Substitutions in an antibody Fv against acyl carrier protein

The target is acyl carrier protein from Thermonema.

Target sequence: MDEILQKLRDILSEKLGIQPSLVVPEAHLVKDLGIDSLDYIEIIMELEQVYNISIPETDSEHFRTVEDVMLYVYDKELKKTA

Starting Fv, numbered sequentially along each chain: VH: EVQLVESGGGLIQPGGSLRLSCVVSGFNIDGHQLSWIRQAPGKGLEWVSVIYSPRRIRYADSVKGRFTISRDSSQNTLYLQMNSLRAEDTAVYYCARMAGDEHAWGQGTLVTVSS VL: DIQMTQSPSPLSASVGDRVTITCQASQDIGDDLNWYQQKPGKAPKLLIHDATNLQAGVPSRFSGSGSGTDFTFTISSLQPEDIATYYCQQDYSFPWTFGGGTKVEIK

Co-folded model of the target and the binder:
């Protein structure tokens, strides 16, 4: 979980210029971090590449907070080892 | 205690420029998103701009290209530079933190654009 | 842009009345809706965030409900100090937009 959070901070800072200190689990992607639909696509693509996973739109459309993304990635990583 | 204090409002002619300041105490502005919201006299609320970081800024379409939001971390101060002012920009301007359940608003500063 | 339509506006009620204000979004915004109270000459004050969550220190007579496109703000028993204008606001997507406001008056 903490490793996933740090990776998200790195992605958001490098790709979108978002201050790492704003990226906390309870932060809302849109209202707290200012992410728009194009930013969102770029984040999803980067996560797919970094973790070598598929994140279909039907799953990603439900992400609202940083924690939502963290939990999704965590669950996908668990399924790889199961 | 969290406090936001706006200043810099006044009377200006159409086409003029004005810079609003919002001095913040009780928290460090670098760790928070900050917004400008305006309210024309007797009218409702309109969101104007938000800054999350120097590279993450949003504007309402009505002010894009004319207004610039910025901050000075050393003075813990938020700014709104307003250029090419129009009569419809007449409003009380509030600075606010509008994050989750931790909202804080200033008292507002009046900008009147009139010939 | 997401339009927020409030009704009624204005609203007159007696002390002790149940007051209901509705807010309709032009598209599904989930629960990303806030309710503000604004008294004359003052800045808005957040009462309810995320449609239903009461801010700390806000009296329990205030409540919010709804999700998607239809939202309701209720004052269970109107008090004299509740005279104000109430605004809904969506923070689902930019630009953030407010309802037109509902001025609540004592008759």
């Amino acid at each position: 979980m903490d490793e996933i959070l740090q990776k998200l901070r790195d992605i958001l800072s490098e790709k979108l210029g978002i201050q790492p200190s704003l990226v906390v689990p309870e932060a809302h992607l849109v209202k707290d971090l200012g992410i728009d639909s194009l930013d969102y696509i770029e984040i999803i693509m980067e996560l797919e590449q970094v973790y070598n996973i598929s994140i279909p739109e039907t799953d990603s459309e439900h992400f609202r907070t940083v924690e939502d993304v963290m939990l999704y990635v965590y669950d996908k990583e668990l399924k790889k080892t199961a | 205690e969290v406090q936001l204090v706006e200043s810099g409002g006044g009377l200006i002619q159409p086409g003029g420029s004005l810079r609003l300041s919002c001095v913040v105490s009780g928290f460090n502005i670098d760790g928070h998103q900050l917004s400008w919201i305006r309210q024309a006299p007797g009218k409702g609320l309109e969101w104007v701009s938000v800054i999350y970081s120097p590279r993450r800024i949003r504007y309402a379409d009505s002010v894009k290209g004319r207004f610039t939001i910025s901050r000075d971390s050393s003075q813990n101060t938020l700014y709104l530079q307003m250029n090419s002012l129009r009569a419809e920009d007449t409003a009380v301007y509030y600075c606010a933190r509008m994050a989750g359940d931790e909202h804080a608003w200033g008292q507002g500063t009046l900008v009147t654009v009139s010939s | 842009d997401i339009q927020m339509t409030q009704s009624p506006s204005p609203l007159s009620a007696s002390v002790g009345d149940r007051v209901t204000i509705t807010c309709q979004a032009s598209q599904d915004i989930g629960d990303d809706l806030n309710w503000y109270q604004q008294k004359p000459g003052k800045a808005p004050k957040l009462l309810i965030h995320d449609a239903t969550n009461l801010q700390a220190g806000v009296p329990s007579r205030f409540s919010g409900s709804g999700s998607g496109t239809d939202f309701t703000f209720t004052i269970s028993s109107l008090q004299p100090e509740d005279i104000a204008t109430y605004y809904c606001q969506q923070d689902y997507s930019f630009p953030w937009t407010f309802g037109g406001g509902t001025k609540v008056e004592i008759k």

All structures and effects on binding here are a computational model's best guesses, and none has been measured.

The first design makes the substitution heavy-chain Gln33→Ala in the starting Fv, our initial reference. This CDR-H1 glutamine hydrogen-bonds to the backbone of target Lys31. The variant shows reduced predicted binding. It cannot be placed reliably on the target, so the reason is a guess, but an alanine side chain could not supply that bond.

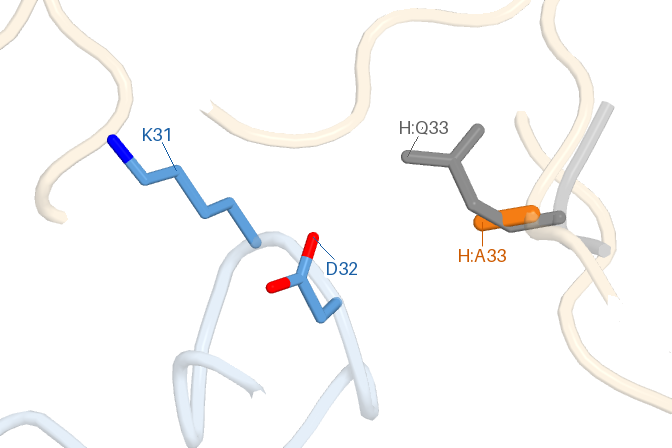
Heavy-chain Gln33→Ala beside target Lys31 and Asp32, with the old side chain gray, the new one orange and target residues blue. The close-ups each come from a single predicted structure, whose polar contacts are dashed; the discussion ignores those that don't recur across predictions.

Next comes heavy-chain Gly100→Leu + light-chain Asp91→Tyr. The CDR-H3 glycine only grazes target Asp32, while the CDR-L3 aspartate forms a salt bridge with target Lys31. The complex is predicted to be tighter than the reference, and both substitutions are kept. Leu100 rests against target Glu26, Ala27 and Asp32, and its backbone hydrogen-bonds to Lys31 and Asp32. Tyr91 lies against target His28 and Lys31, and light-chain Asp32 also picks up His28. The added packing seems to outweigh the Lys31 salt bridges lost from light-chain Asp91 and Asp50, though the credit cannot be divided between the substitutions.

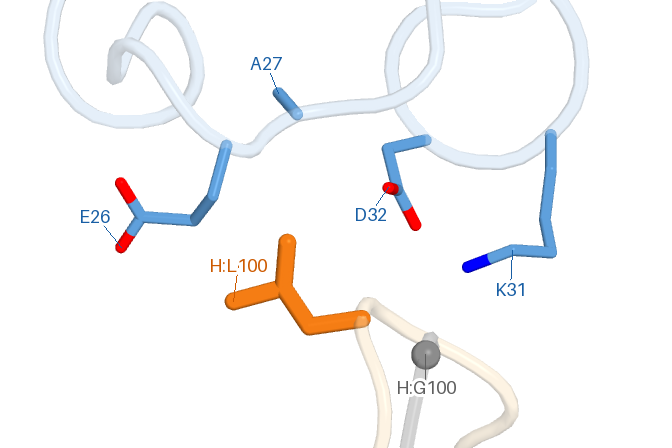
Heavy-chain Gly100→Leu with target Glu26, Ala27, Lys31 and Asp32.

Heavy-chain Arg58→Tyr + light-chain Tyr91→Asp is built from this new reference. Arg58, in CDR-H2, pairs with target Asp36 and Asp39 and hydrogen-bonds to the Gly34 backbone, while Tyr91 covers target His28 and Lys31. The variant is the weaker binder in the prediction. Tyr58 keeps the backbone bond and touches target Gly34 and Asp36, but has no charge to offer. Asp91 brings back the salt bridges to target Lys31 and gives up His28. Either trade could account for the loss.

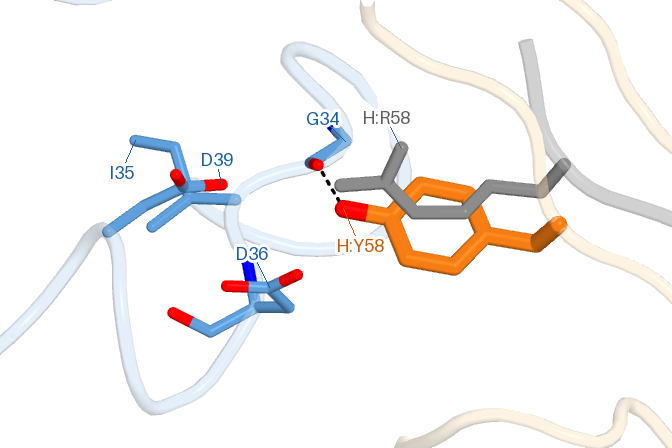
Heavy-chain Arg58→Tyr with target Gly34, Ile35, Asp36 and Asp39.

Light-chain Asp32→Ser changes a CDR-L1 residue that hydrogen-bonds to target His28, sits against it, and forms a salt bridge with target Arg64. Carrying it, the Fv is expected to bind more weakly than the reference. Serine merely brushes Arg64, probably because a short, neutral side chain cannot span both partners or complement the arginine.

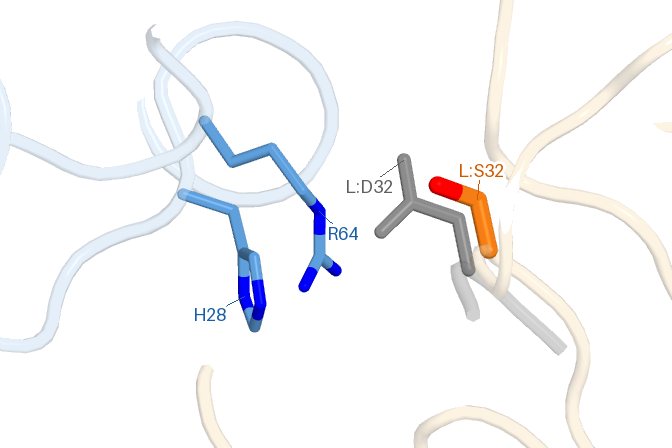
Light-chain Asp32→Ser with target His28 and Arg64.

In heavy-chain Ser53→Thr + heavy-chain Met98→Asn, the original CDR-H2 serine hydrogen-bonds to the backbone of target Gly17, and the CDR-H3 methionine lightly touches target Lys31 and Asp32. The predicted outcome is a large loss. No dependable binding geometry emerges. Threonine's extra methyl might crowd the backbone contact, or methionine might support the loops, but this pair cannot tell us which.

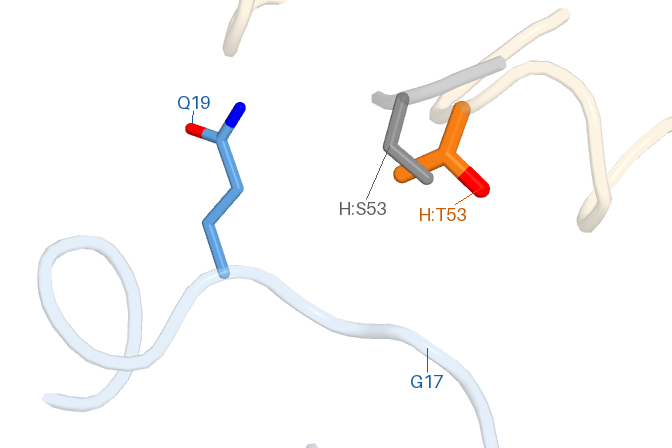
Heavy-chain Ser53→Thr with target Gly17 and Gln19.

Heavy-chain Leu100→Tyr replaces the leucine lying across target Glu26, Ala27 and Asp32. This variant shows lower computed affinity than the reference. Of those side-chain contacts, tyrosine keeps only Glu26, and its backbone holds Asp32 but releases target Lys31. A backbone bond from heavy-chain Asp30 to target Gln19 also goes. The patch apparently suits a compact aliphatic group better than a large ring.

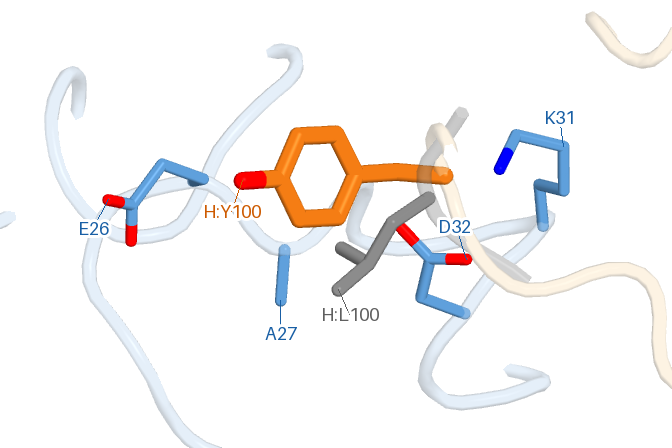
Heavy-chain Leu100→Tyr with target Glu26, Ala27, Lys31 and Asp32.

Heavy-chain Leu100→Arg + light-chain Ser93→Gly alters the same leucine along with a CDR-L3 serine that hardly reaches target Val30. The complex is predicted to be far less tight than the reference, and its arrangement is too uncertain to read contacts from. Arginine looks attractive near target Glu26 and Asp32, but may be a poor substitute for leucine's nonpolar packing. Glycine could also loosen CDR-L3.

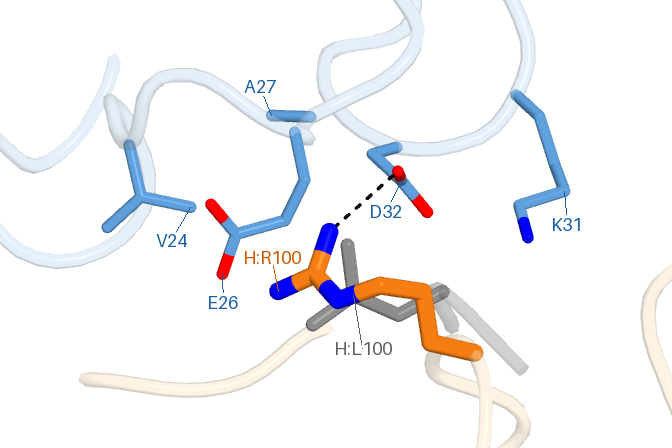
Heavy-chain Leu100→Arg with target Val24, Glu26, Ala27, Lys31 and Asp32.

Light-chain Tyr91→Gly + light-chain Tyr92→Ser starts from the same reference, where Tyr91 contacts target His28 and Lys31 and Tyr92 leans on target Arg64. It is modelled as the weaker binder. Gly91 scarcely meets target Val30 and Lys31, while Ser92 hydrogen-bonds to Arg64. Light-chain Asp28 and Asp50 gain salt bridges to target Arg64 and Lys31 respectively, but the heavy chain loses its links to target Gln19 and Asp39. The new polar contacts seem not to repay the missing aromatic surface.

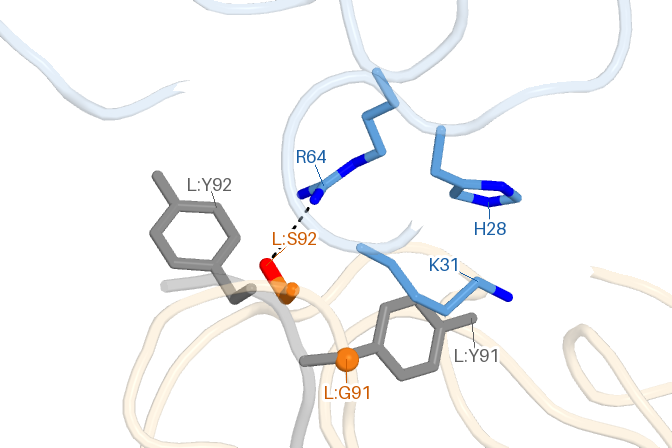
Light-chain Tyr91→Gly + light-chain Tyr92→Ser with target His28, Lys31 and Arg64.

Light-chain Tyr91→Phe removes just the hydroxyl from the ring beside target His28 and Lys31. With it, the Fv is expected to bind about as well as the reference, and tyrosine stays. Phenylalanine touches the same residues, suggesting that the ring does the work here.

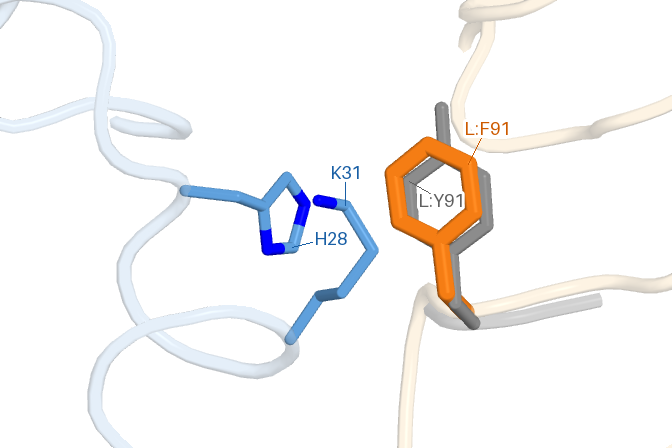
Light-chain Tyr91→Phe with target His28 and Lys31.

Light-chain Trp96→Phe changes a CDR-L3 ring that sits against target Lys31. The computed outcome is a large improvement, and this design becomes the reference. Phenylalanine keeps Lys31 and adds target Val30. The smaller ring may let the surfaces settle together, although that modest change in contacts does not fully explain so large a gain.

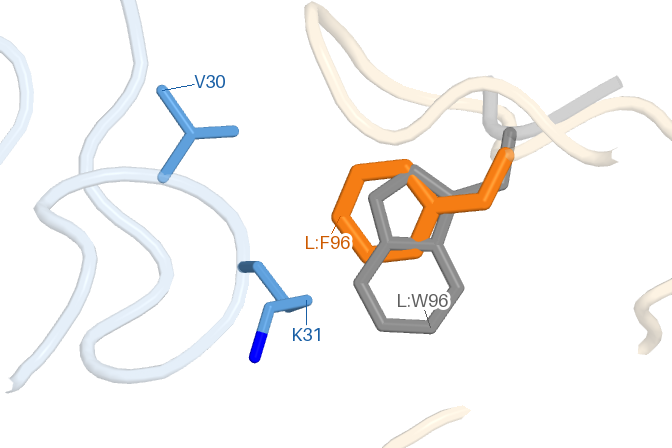
Light-chain Trp96→Phe with target Val30 and Lys31.

Heavy-chain Gly31→Asp + light-chain Gly30→Leu replaces a CDR-H1 glycine that skims target Gln19, Ser21 and Leu22 and a CDR-L1 glycine with no consistent target contact. The variant shows improved predicted binding, and both substitutions carry forward. Asp31 stays at the fringe, near target Ser21 and Leu22, while Leu30 lies against target Arg64. Heavy-chain Arg56 also gains a bond to the backbone of target Leu33. Leucine covering the hydrocarbon stem of Arg64 is a plausible benefit, but neither substitution is tested alone.

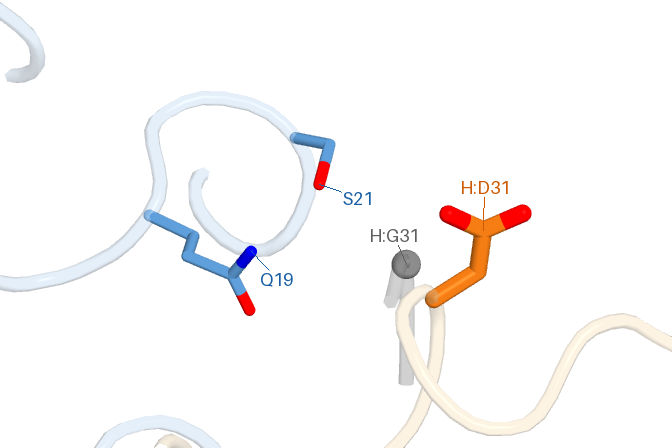
Heavy-chain Gly31→Asp with target Gln19 and Ser21.

Heavy-chain Arg58→Tyr + heavy-chain Leu100→Pro changes the arginine paired with target Asp36 and Asp39 and the leucine, which now covers target Val24, Glu26 and Ala27. The complex is predicted to be much less tight than the reference. Tyr58 again forfeits the salt bridges. Pro100 touches only target Asp32 and loses the backbone bond to it, as might be expected of a residue with no amide hydrogen. Heavy-chain Gln33 and Asp101 also let go of target Lys31, so the disturbance appears to spread.

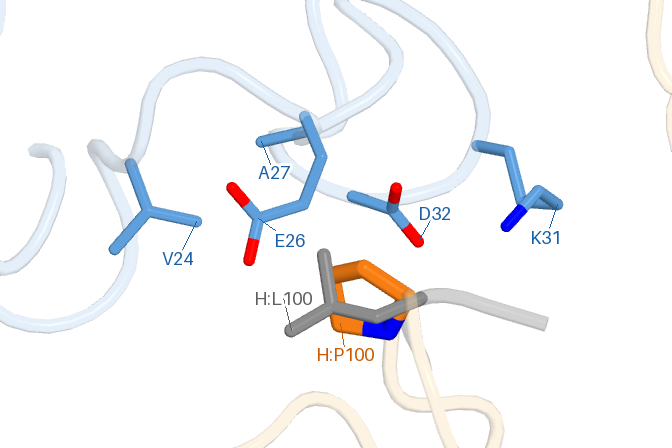
Heavy-chain Leu100→Pro with target Val24, Glu26, Ala27, Lys31 and Asp32.

Heavy-chain Arg56→Thr is built from the reference, in which this CDR-H2 arginine bonds to the backbones of target Leu16, Leu33 and Gly34, touches Ile18 and pairs with Asp39. The variant is the stronger binder in the prediction and becomes the reference. Threonine keeps the Leu16 bond and nestles against Gly34. Meanwhile heavy-chain Ser53 gains a bond to the target's Leu16 backbone and contact with Gly17, and heavy-chain Arg55 reaches the backbone of target Ser13. A shorter side chain probably lets the whole loop seat better, with heavy-chain Arg58 still serving target Asp39.

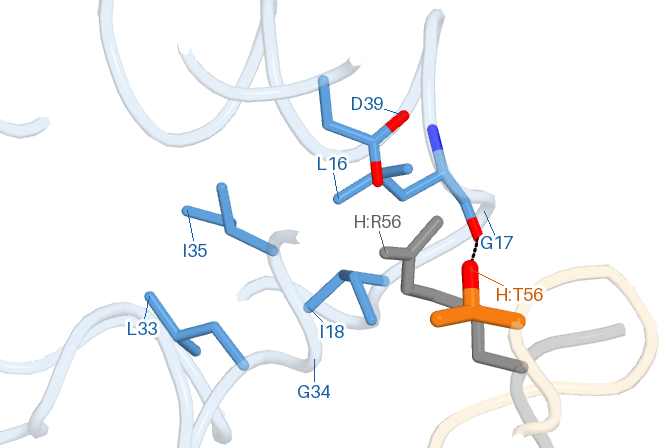
Heavy-chain Arg56→Thr with target Leu16, Gly17, Ile18, Leu33, Gly34 and Asp39.

Heavy-chain Asp30→Tyr changes a CDR-H1 residue in faint contact with target Gln19. Carrying it, the Fv is predicted to bind much like the reference, which is retained. Tyrosine makes the same faint contact, so this side chain likely contributes little.

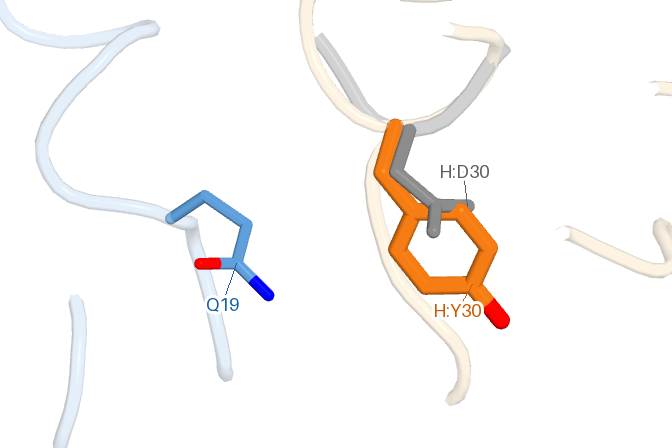
Heavy-chain Asp30→Tyr with target Gln19.

Heavy-chain Asp31→Gly + light-chain Tyr91→Asp restores two starting residues. Asp31 grazes target Gln19, Ser21 and Leu22, and Tyr91 rests on target His28 and Lys31. The variant shows reduced predicted binding and is dropped. Gly31 remains peripheral. Light-chain Asp91 and Asp50 regain their salt bridges to target Lys31, and light-chain Asp31 pairs with target Arg64, but light-chain positions 91 and 32 both lose target His28. This hints that holding His28 is worth more than extra charge pairs, though the glycine may share the blame.

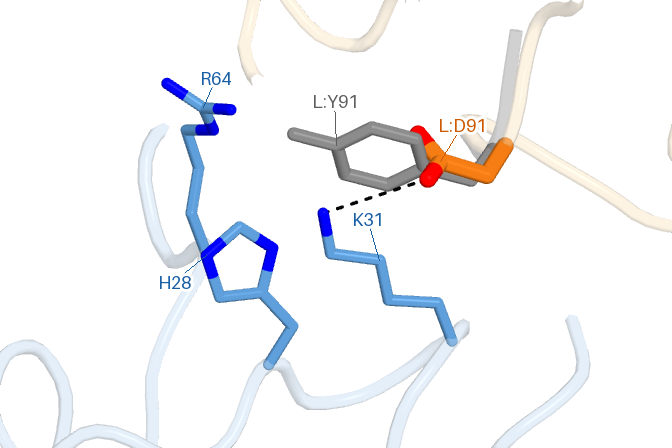
Light-chain Tyr91→Asp with target His28, Lys31 and Arg64.

The best design overall is heavy-chain Gly31→Asp + Arg56→Thr + Gly100→Leu with light-chain Gly30→Leu + Asp91→Tyr + Trp96→Phe. It is predicted to bind far better than the starting Fv, with a confidently modelled interface.

Its sequence: VH: EVQLVESGGGLIQPGGSLRLSCVVSGFNIDDHQLSWIRQAPGKGLEWVSVIYSPRTIRYADSVKGRFTISRDSSQNTLYLQMNSLRAEDTAVYYCARMALDEHAWGQGTLVTVSS VL: DIQMTQSPSPLSASVGDRVTITCQASQDILDDLNWYQQKPGKAPKLLIHDATNLQAGVPSRFSGSGSGTDFTFTISSLQPEDIATYYCQQYYSFPFTFGGGTKVEIK

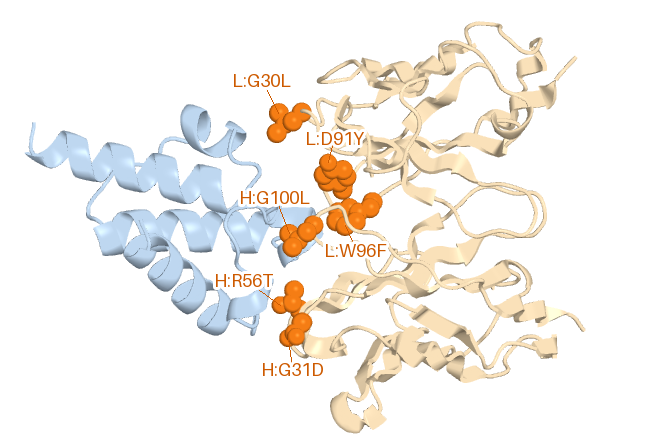
The whole final complex, with the target pale blue, the binder pale orange and side chains that differ from the start as orange spheres.

For this target, the predictions favor aromatic packing around its His28, Val30 and Lys31: tyrosine or phenylalanine at light-chain 91, and phenylalanine over tryptophan at light-chain 96. They favor leucine at heavy-chain 100, covering target Val24, Glu26 and Ala27 with its backbone free to bond to Asp32. Heavy-chain Gln33, Tyr52, Ser53, Arg55 and Thr56 supply hydrogen bonds to the target's backbone, with short, polar threonine preferred to arginine at 56. The favored design matches charge through heavy-chain Arg58 at target Asp36 and Asp39, heavy-chain Asp101 at target Lys31, and light-chain Asp32 and Asp50 at target Arg64, where light-chain Leu30 adds packing.

The predictions argue against trimming heavy-chain Gln33 or light-chain Asp32, and against tyrosine at heavy-chain 100. On the weaker evidence of paired substitutions, they also disfavor arginine or proline at that position, tyrosine at heavy-chain 58, changing heavy-chain Ser53 and Met98 together, and giving up the ring at light-chain 91, even in exchange for salt bridges.